# Fitting antibody loops to a monooxygenase surface

A surface that mixes exposed charges with greasy side chains poses an awkward problem: a binder must cover the nonpolar parts without stranding polar groups away from water. This largely helical site on antibiotic biosynthesis monooxygenase, from Mycobacteriales, had such a mixture, with arginines and aspartates alongside leucine, isoleucine and tryptophan.

Target sequence: MHTAFIRVRVRPEHAERAARAMLGLVEPTLAEPGCITYEFYRDLDDPGLFHCFEHWDTRQSLDDHGSTVHVRAFLDEFGPVIEQWDSHHTVGLS

Starting antibody Fv: VH: EVQLVESGGGLVQPGGSLRLSCAASGFKLMFYYMNWVRQAPGKGLEWVGQIRHVVASGTTHYAESVKGRFTISRDDSKNSLYLQMNSLKTEDTAVYYCAREDLKGSSGIAYWGQGTTVTVSS VL: DIVMTQTPLSLSVTPGQPASISCKSSQSLLDNNGNNYLNWVLQKPGQSPQRLIYEASNRASGVPDRFSGSGSGTDFTLKISRVEAEDVGVYYCMQGLRLFTFGQGTKLEIK

Folding the sequences together gives this model.
Amino acid sequence: MHTAFIRVRVRPEHAERAARAMLGLVEPTLAEPGCITYEFYRDLDDPGLFHCFEHWDTRQSLDDHGSTVHVRAFLDEFGPVIEQWDSHHTVGLS
Amino acid sequence: EVQLVESGGGLVQPGGSLRLSCAASGFKLMFYYMNWVRQAPGKGLEWVGQIRHVVASGTTHYAESVKGRFTISRDDSKNSLYLQMNSLKTEDTAVYYCAREDLKGSSGIAYWGQGTTVTVSS
Amino acid sequence: DIVMTQTPLSLSVTPGQPASISCKSSQSLLDNNGNNYLNWVLQKPGQSPQRLIYEASNRASGVPDRFSGSGSGTDFTLKISRVEAEDVGVYYCMQGLRLFTFGQGTKLEIK
């Protein structure tokens, strides 16, 4: 089990378009081999900040996710408006 | 306009170290798979290594001939890719190219830099 | 490791005549979706490499119609229907299924 916490910040004027694009990743990502959880959250205080919570059966499944066309196309289209991307790879304490 | 400009090449003795840079413009480097490819004098192209985008956690892969000696990294604030070359050998003498991979893996490398020359000679 | 083998390694052609280059991979380059991970790259004298053909048969932007790619799986061919002076250089096949591997290159010269 591989768990990741992601923060993505975009300029506020792009927040609604970015939110729709992130939601568009959900169905294709859940259909990938090894995807257990893939959820996006909007930050309550920062209108341009989004959080992603991911569970993958293996690290290899997460690496394969990165190579998919839907991920690469998302990064290509929306990368110019992304101001910050932070990834935290974790192991459960419980 | 996508541009890739390599620098940092030069003359170095066997066993020495050198750091190559690739300045990217027209795109955010951290969102693409990036590669180093080299070409020894009078020889063909040889893939050296790859760094993946932020969704793949910037994982790196290397050709067996350089594994353990070369390290690829990036500095997102400078939009720059690096190749740290340690324990250099004469067979590492080559022109080194920075390359951006296509969105589809089946479509290979879409953009190439102009290259920087590394000469390893005693 | 996937080994890429090109033949011939050198080709001398009279202008206006056709040219053909073969590339063979040690493993199939066809994925489960029917995509061939085979690309052709051209390096003209004194220049950086440039993409010529991708996915075995698709011409990259700006590549003249006289270039065509064919093949699937392990056997691939690049053809130039009428060689012109600007076609001189070294042609590489490249697999992209497992990282990248290049063939040895085929040097094309004008006779």

Residues were numbered sequentially along each chain, without an antibody numbering scheme. All structures and binding changes here were computed, not measured.

In the starting model, the heavy-chain loops made the contacts. Heavy-chain Phe31, Val54 and Val55 covered the nonpolar region around target Leu75, Ile82 and Trp85, while heavy-chain Tyr33 and CDR-H3 met target Arg72. A script chose the mutations, and each variant was built on and compared with the best design so far, the incumbent.

## Heavy-chain p.His53Ser and p.Asp102Val

Together, p.His53Ser and p.Asp102Val were predicted to impair binding. In CDR-H2, His53 had hydrogen-bonded to the backbone of target Gly66 and rested against Leu75; serine, probably too short, made no lasting contact. Heavy-chain Val102 kept the backbone hydrogen bond to target Arg72, making position 53 the likelier, though unproven, cause.

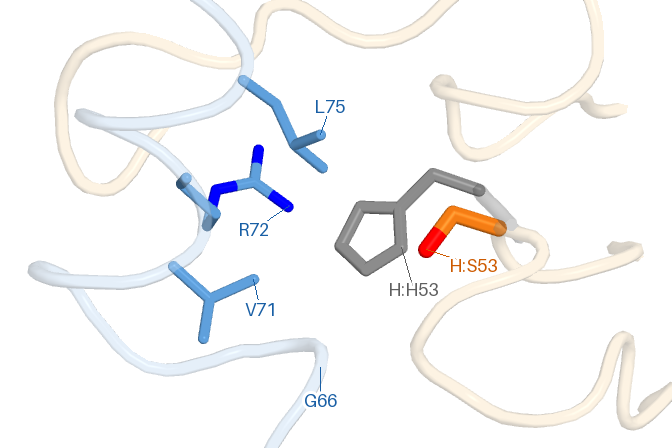
Heavy-chain p.His53Ser near target Gly66 and Leu75, with the old side chain gray, the new one orange and target residues blue. Dashes in these pictures mark polar contacts in a single prediction; the description keeps to bonds found in a majority of the models.

## Heavy-chain p.Arg100Ser and p.Glu101Arg

The CDR-H3 mutations p.Arg100Ser and p.Glu101Arg were predicted to impair binding severely. Heavy-chain Arg100 had made no stable target contact, but Glu101 had formed a salt bridge with target Arg72. Reversing that charge plausibly introduced repulsion, although the variant could not be placed reliably on the target.

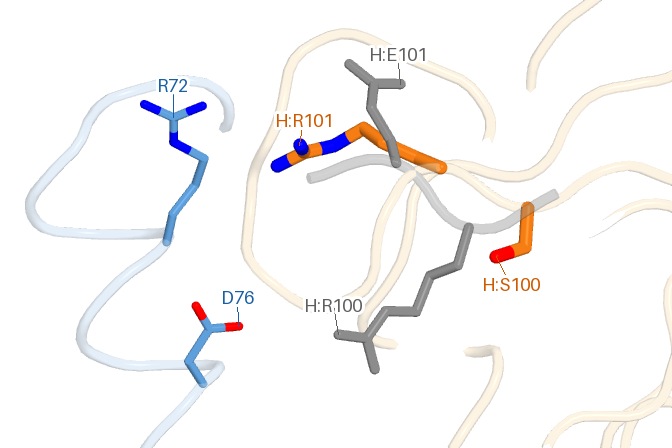
Heavy-chain p.Arg100Ser and p.Glu101Arg beside target Arg72 and Asp76.

## Heavy-chain p.Ala56Leu and p.Gly105Tyr

Combining p.Ala56Leu with p.Gly105Tyr was predicted to impair binding greatly. Ala56 in CDR-H2 had only grazed target Asp63, as Gly105 in CDR-H3 had grazed target Arg72. No dependable complex emerged, perhaps because one or both loops lacked room for the added bulk.

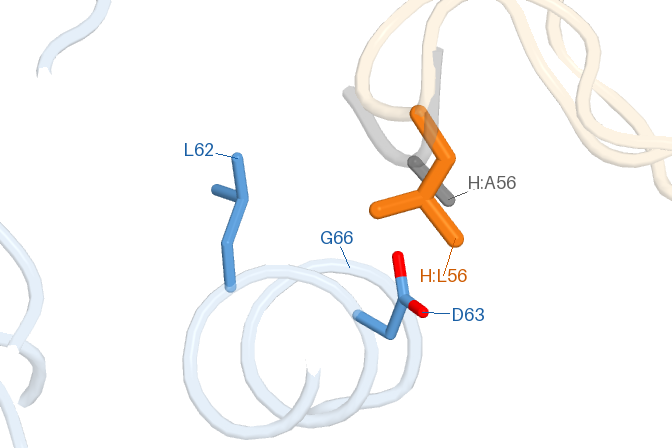
Heavy-chain p.Ala56Leu near target Leu62, Asp63 and Gly66.

## Heavy-chain p.Tyr33Phe

The CDR-H1 mutation p.Tyr33Phe was predicted to leave binding about the same, and it was not kept. Removing the hydroxyl ended hydrogen bonding to target Ser67, but the ring lay against both Ser67 and Arg72. Ring packing apparently mattered more than the polar tip.

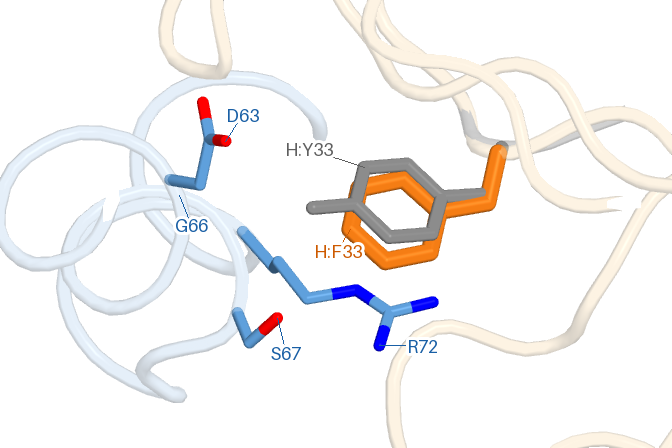
Heavy-chain p.Tyr33Phe beside target Ser67 and Arg72.

## Heavy-chain p.His53Asn and p.Leu103Gln

The variant carrying p.His53Asn and p.Leu103Gln was predicted to improve binding and became the incumbent. Unlike serine, asparagine preserved the hydrogen bond to target Gly66 and the contact with Leu75. Glutamine retained leucine's packing against target Arg72 and Asp76 and added a backbone hydrogen bond to Arg72. A polar side chain may have suited those charged neighbours better. Heavy-chain Val55 also gained contact with target His65 and Gly66, while heavy-chain Tyr33 lost a hydrogen bond to target Ser67. Neither mutation could be credited alone.

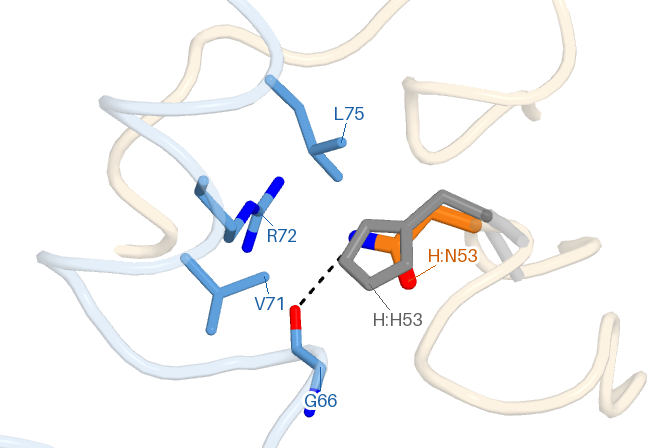
Heavy-chain p.His53Asn near target Gly66, Val71, Arg72 and Leu75.

## Heavy-chain p.Ala56Asp

On its own, p.Ala56Asp was predicted to impair binding sharply. Heavy-chain Ala56 now sat against target Asp63, and aspartate occupied the same spot. Repulsion between the carboxylates probably outweighed a new hydrogen bond from heavy-chain Gln103 to target Arg72. Together with the earlier leucine variant, this suggested a preference for a small, uncharged residue.

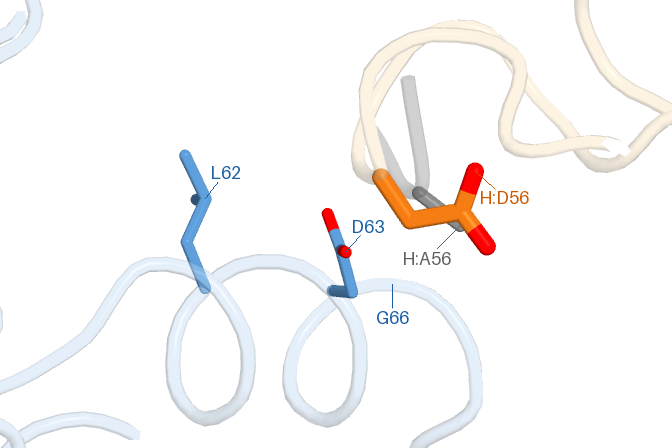
Heavy-chain p.Ala56Asp beside target Leu62, Asp63 and Gly66.

## Heavy-chain p.Val54Met

In CDR-H2, p.Val54Met was predicted to impair binding severely. Valine had rested against target Trp85, whereas the methionine variant had no trustworthy placement. Both residues are hydrophobic, so valine's compact, branched shape may have been what suited the tryptophan.

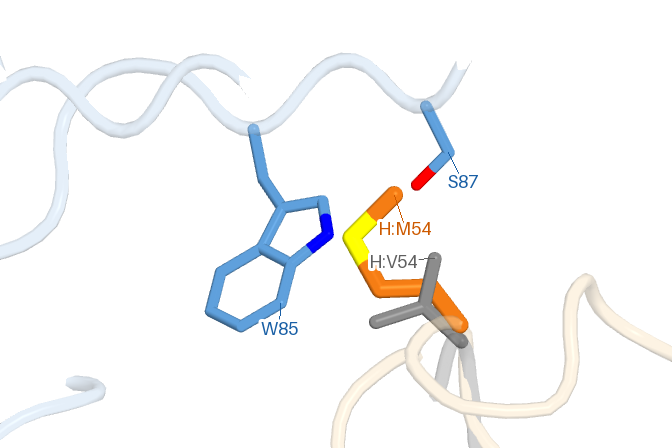
Heavy-chain p.Val54Met near target Trp85 and Ser87.

## Heavy-chain p.Met30Val

The mutation p.Met30Val was predicted to impair binding greatly. Methionine had reached from CDR-H1 to target Trp85, and valine made no persistent contact. From this position, reaching the tryptophan seemed to require a longer side chain.

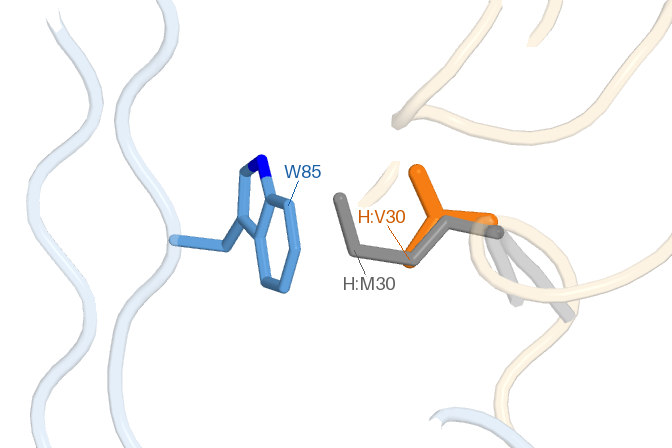
Heavy-chain p.Met30Val with target Trp85.

## Heavy-chain p.Gln103Leu and p.Gly105Pro

The reversion p.Gln103Leu, paired with p.Gly105Pro, was predicted to impair binding. Leucine kept the backbone hydrogen bond and packing with target Arg72 but traded Asp76 for Ala73, while proline merely brushed target Ser67, Val69 and Arg72. Losing the polar side chain or stiffening CDR-H3 could have outweighed the contacts gained by heavy-chain Tyr33 and Arg52.

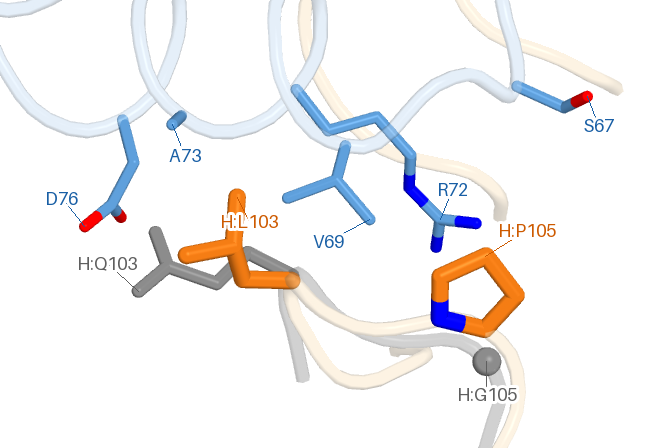
Heavy-chain p.Gln103Leu and p.Gly105Pro near target Ser67, Arg72, Ala73 and Asp76.

## Heavy-chain p.Phe31Asn and p.Tyr33Trp

Changing CDR-H1 with p.Phe31Asn and p.Tyr33Trp was predicted to impair binding drastically. Heavy-chain Phe31 had covered target Leu75, Gly79, Ile82 and Trp85, a nonpolar patch ill suited to asparagine. Tryptophan may also have crowded target Ser67 and Arg72, but the modelled complex was too uncertain to tell.

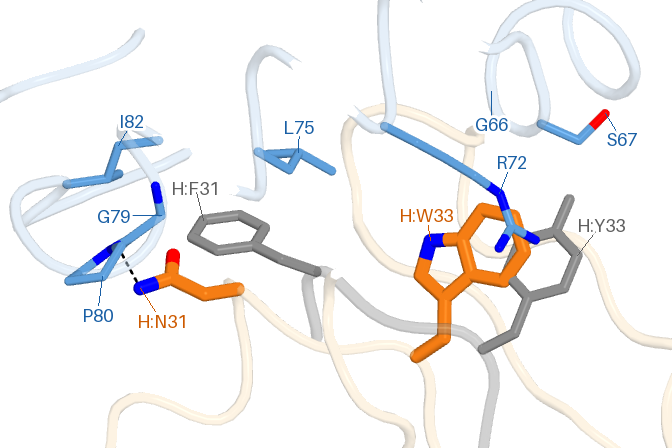
Heavy-chain p.Phe31Asn and p.Tyr33Trp near target Ser67, Arg72, Leu75 and Ile82.

## Heavy-chain p.Tyr32Arg and p.Asn53Arg

Introducing p.Tyr32Arg and p.Asn53Arg was predicted to impair binding severely. Heavy-chain Tyr32 had hydrogen-bonded to target Asp76, and heavy-chain Asn53 to the backbone of target Gly66. The variant found no convincing orientation, possibly because long, positive side chains fitted poorly near target Arg72.

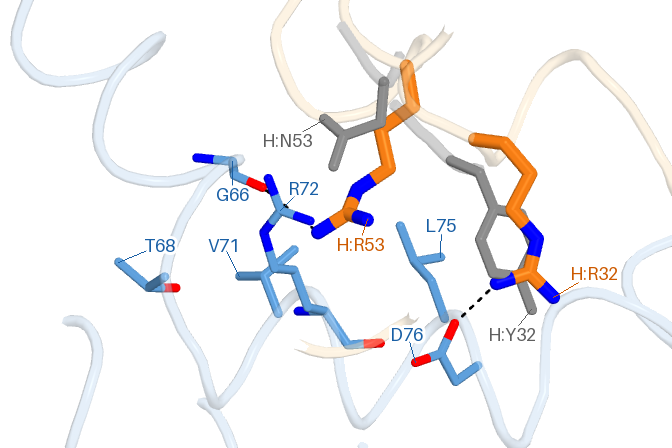
Heavy-chain p.Tyr32Arg and p.Asn53Arg near target Gly66, Arg72 and Asp76.

## Heavy-chain p.Ser107Ala

The CDR-H3 mutation p.Ser107Ala was predicted to improve binding and was carried forward. Neither residue held a contact with the target, so direct interactions did not explain the gain. Heavy-chain Gln103 acquired another hydrogen bond to target Arg72, hinting at an indirect effect on loop shape.

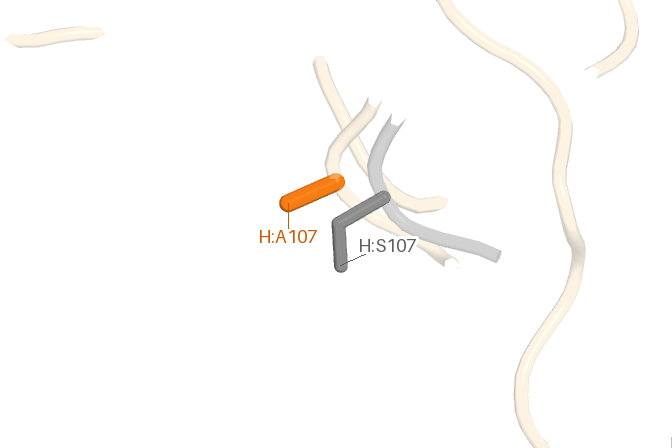
Heavy-chain p.Ser107Ala, with no target residue close enough to be drawn.

## Heavy-chain p.Val55Trp and p.Gly105Ala

Together, p.Val55Trp and p.Gly105Ala were predicted to impair binding greatly. Heavy-chain Val55 had nestled among target His65, Gly66, Val71 and Trp85, a space probably too tight for tryptophan. No reliable structure confirmed this, and replacing the flexible glycine near target Arg72 may have contributed.

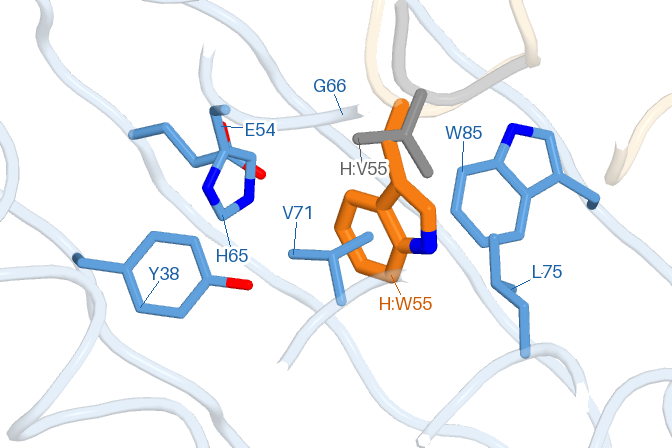
Heavy-chain p.Val55Trp among target His65, Gly66, Val71 and Trp85.

## Heavy-chain p.Lys28Leu and p.Phe31Tyr

The CDR-H1 pair p.Lys28Leu and p.Phe31Tyr was predicted to impair binding sharply. Lysine had hydrogen-bonded to the backbone of target Ile82, which leucine's side chain cannot do. Tyrosine would have brought a hydroxyl to the nonpolar patch under heavy-chain Phe31. Either could have mattered, and the variant's placement remained unresolved.

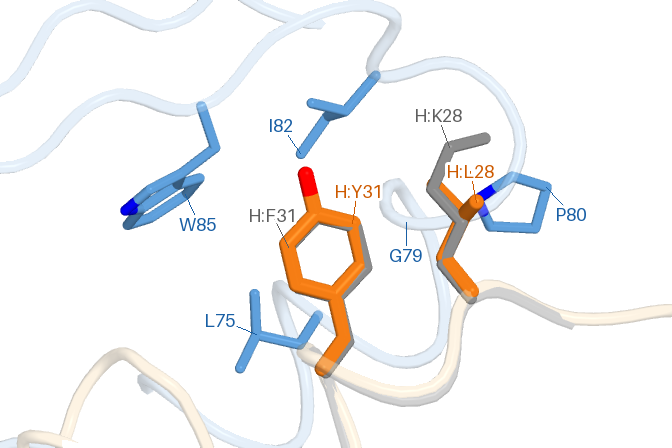
Heavy-chain p.Lys28Leu and p.Phe31Tyr laid onto the earlier design's pose, near target Leu75, Ile82 and Trp85.

## Heavy-chain p.Tyr33Phe and p.Thr59Asn

Pairing p.Tyr33Phe with p.Thr59Asn was predicted to improve binding, giving a new incumbent. Phenylalanine preserved the ring contacts with target Ser67 and Arg72. In CDR-H2, Thr59 had scarcely reached target Asp63, whereas asparagine hydrogen-bonded to it. The earlier neutral result for p.Tyr33Phe pointed toward this bond as the explanation, though that test used a different background.

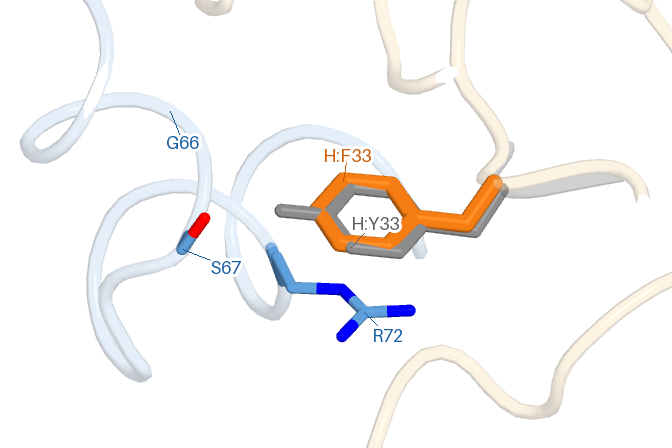
Heavy-chain p.Tyr33Phe near target Gly66, Ser67 and Arg72.

## Heavy-chain p.Glu101Gln and p.Gly105Gln

The variant with p.Glu101Gln and p.Gly105Gln was predicted to impair binding severely. Both positions only skimmed target Arg72 before and after, so the contacts explained little. Glutamate may have attracted that arginine from a distance, or glycine may have allowed a loop shape that glutamine disfavored.

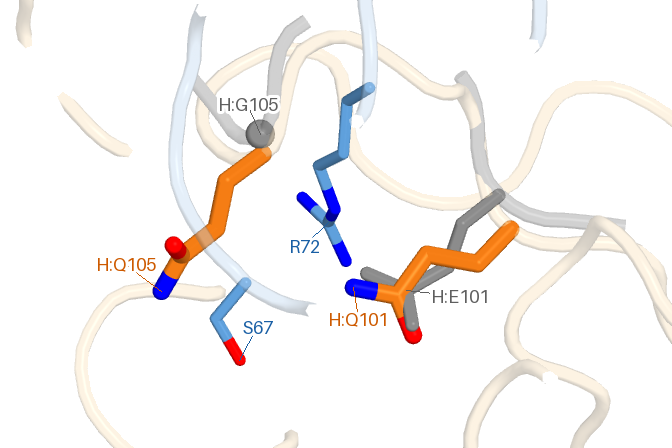
Heavy-chain p.Glu101Gln and p.Gly105Gln near target Ser67 and Arg72.

## Heavy-chain p.Asn53Tyr and p.Ser57Tyr

In CDR-H2, p.Asn53Tyr and p.Ser57Tyr were predicted to impair binding greatly. Asparagine had hydrogen-bonded to the backbone of target Gly66, and serine to target Arg59 and Asp63. Large rings probably disrupted these close polar contacts, although no credible arrangement emerged to inspect.

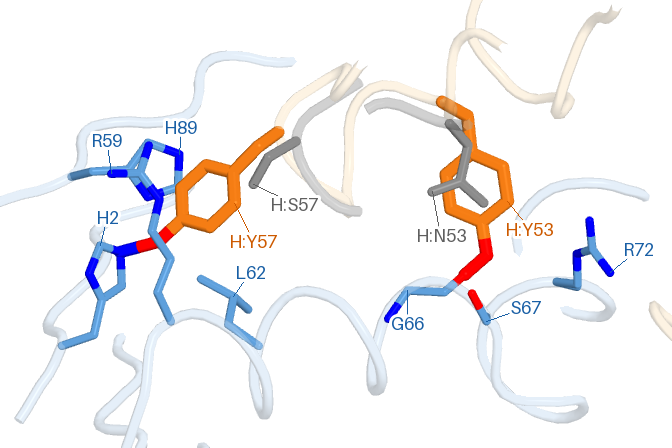
Heavy-chain p.Asn53Tyr and p.Ser57Tyr near target Arg59, Leu62, Gly66 and His89.

## Heavy-chain p.Ser57Thr

The mutation p.Ser57Thr was predicted to leave binding essentially unchanged, so the incumbent stayed. Threonine kept the hydrogen bond to target Arg59, lost the one to Asp63, and leaned against Arg59 and Leu62. The extra packing seemed to offset the lost bond.

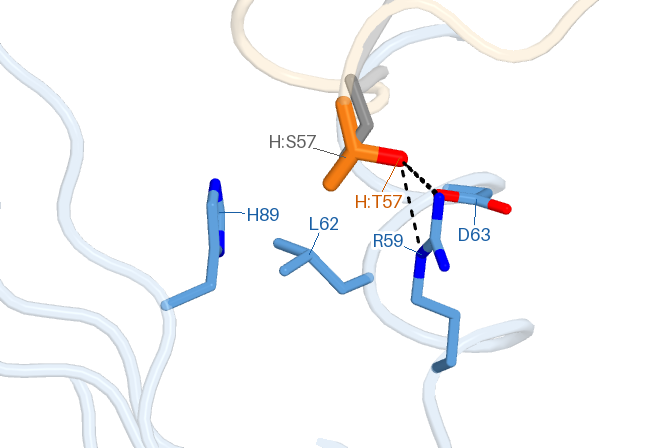
Heavy-chain p.Ser57Thr near target Arg59, Leu62 and Asp63.

## The resulting design

The best design carried heavy-chain p.Tyr33Phe, p.His53Asn, p.Thr59Asn, p.Leu103Gln and p.Ser107Ala, with the light-chain sequence unchanged. Together these were predicted to improve binding greatly over the start, and the interface was modelled with confidence.

Final sequence: VH: EVQLVESGGGLVQPGGSLRLSCAASGFKLMFYFMNWVRQAPGKGLEWVGQIRNVVASGNTHYAESVKGRFTISRDDSKNSLYLQMNSLKTEDTAVYYCAREDQKGSAGIAYWGQGTTVTVSS VL: DIVMTQTPLSLSVTPGQPASISCKSSQSLLDNNGNNYLNWVLQKPGQSPQRLIYEASNRASGVPDRFSGSGSGTDFTLKISRVEAEDVGVYYCMQGLRLFTFGQGTKLEIK

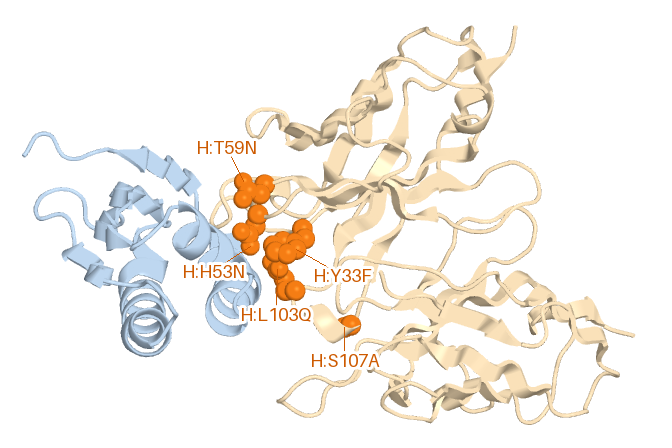
The whole final complex, with the target pale blue, the binder pale orange and side chains that differ from the start as orange spheres.

## What this target wanted from a binder

The predictions favored closely fitted hydrophobic residues around target Leu75 and Trp85: a long methionine at heavy-chain position 30, phenylalanine at 31, and compact valines at 54 and 55.

On the polar side, they favored neutral hydrogen-bonding partners. Heavy-chain Asn53 met the backbone of target Gly66, heavy-chain Asn59 met target Asp63, and serine or threonine at heavy-chain 57 met target Arg59. Target Arg72 was held by heavy-chain Gln103, the backbone of Asp102 and an aromatic ring at 33 that needed no hydroxyl. Alanine at heavy-chain 107 appeared to help indirectly.

The clearest changes to avoid, each tested alone, were an acid at heavy-chain 56, methionine at 54 and valine at 30. Paired mutations argued less directly against enlarging heavy-chain 55 or 56, putting tyrosine at 53 or 57, removing the negative charge at 101, or replacing Gly105. Overall, predicted binding was best when the nonpolar fit was preserved and modest polar changes were made around it.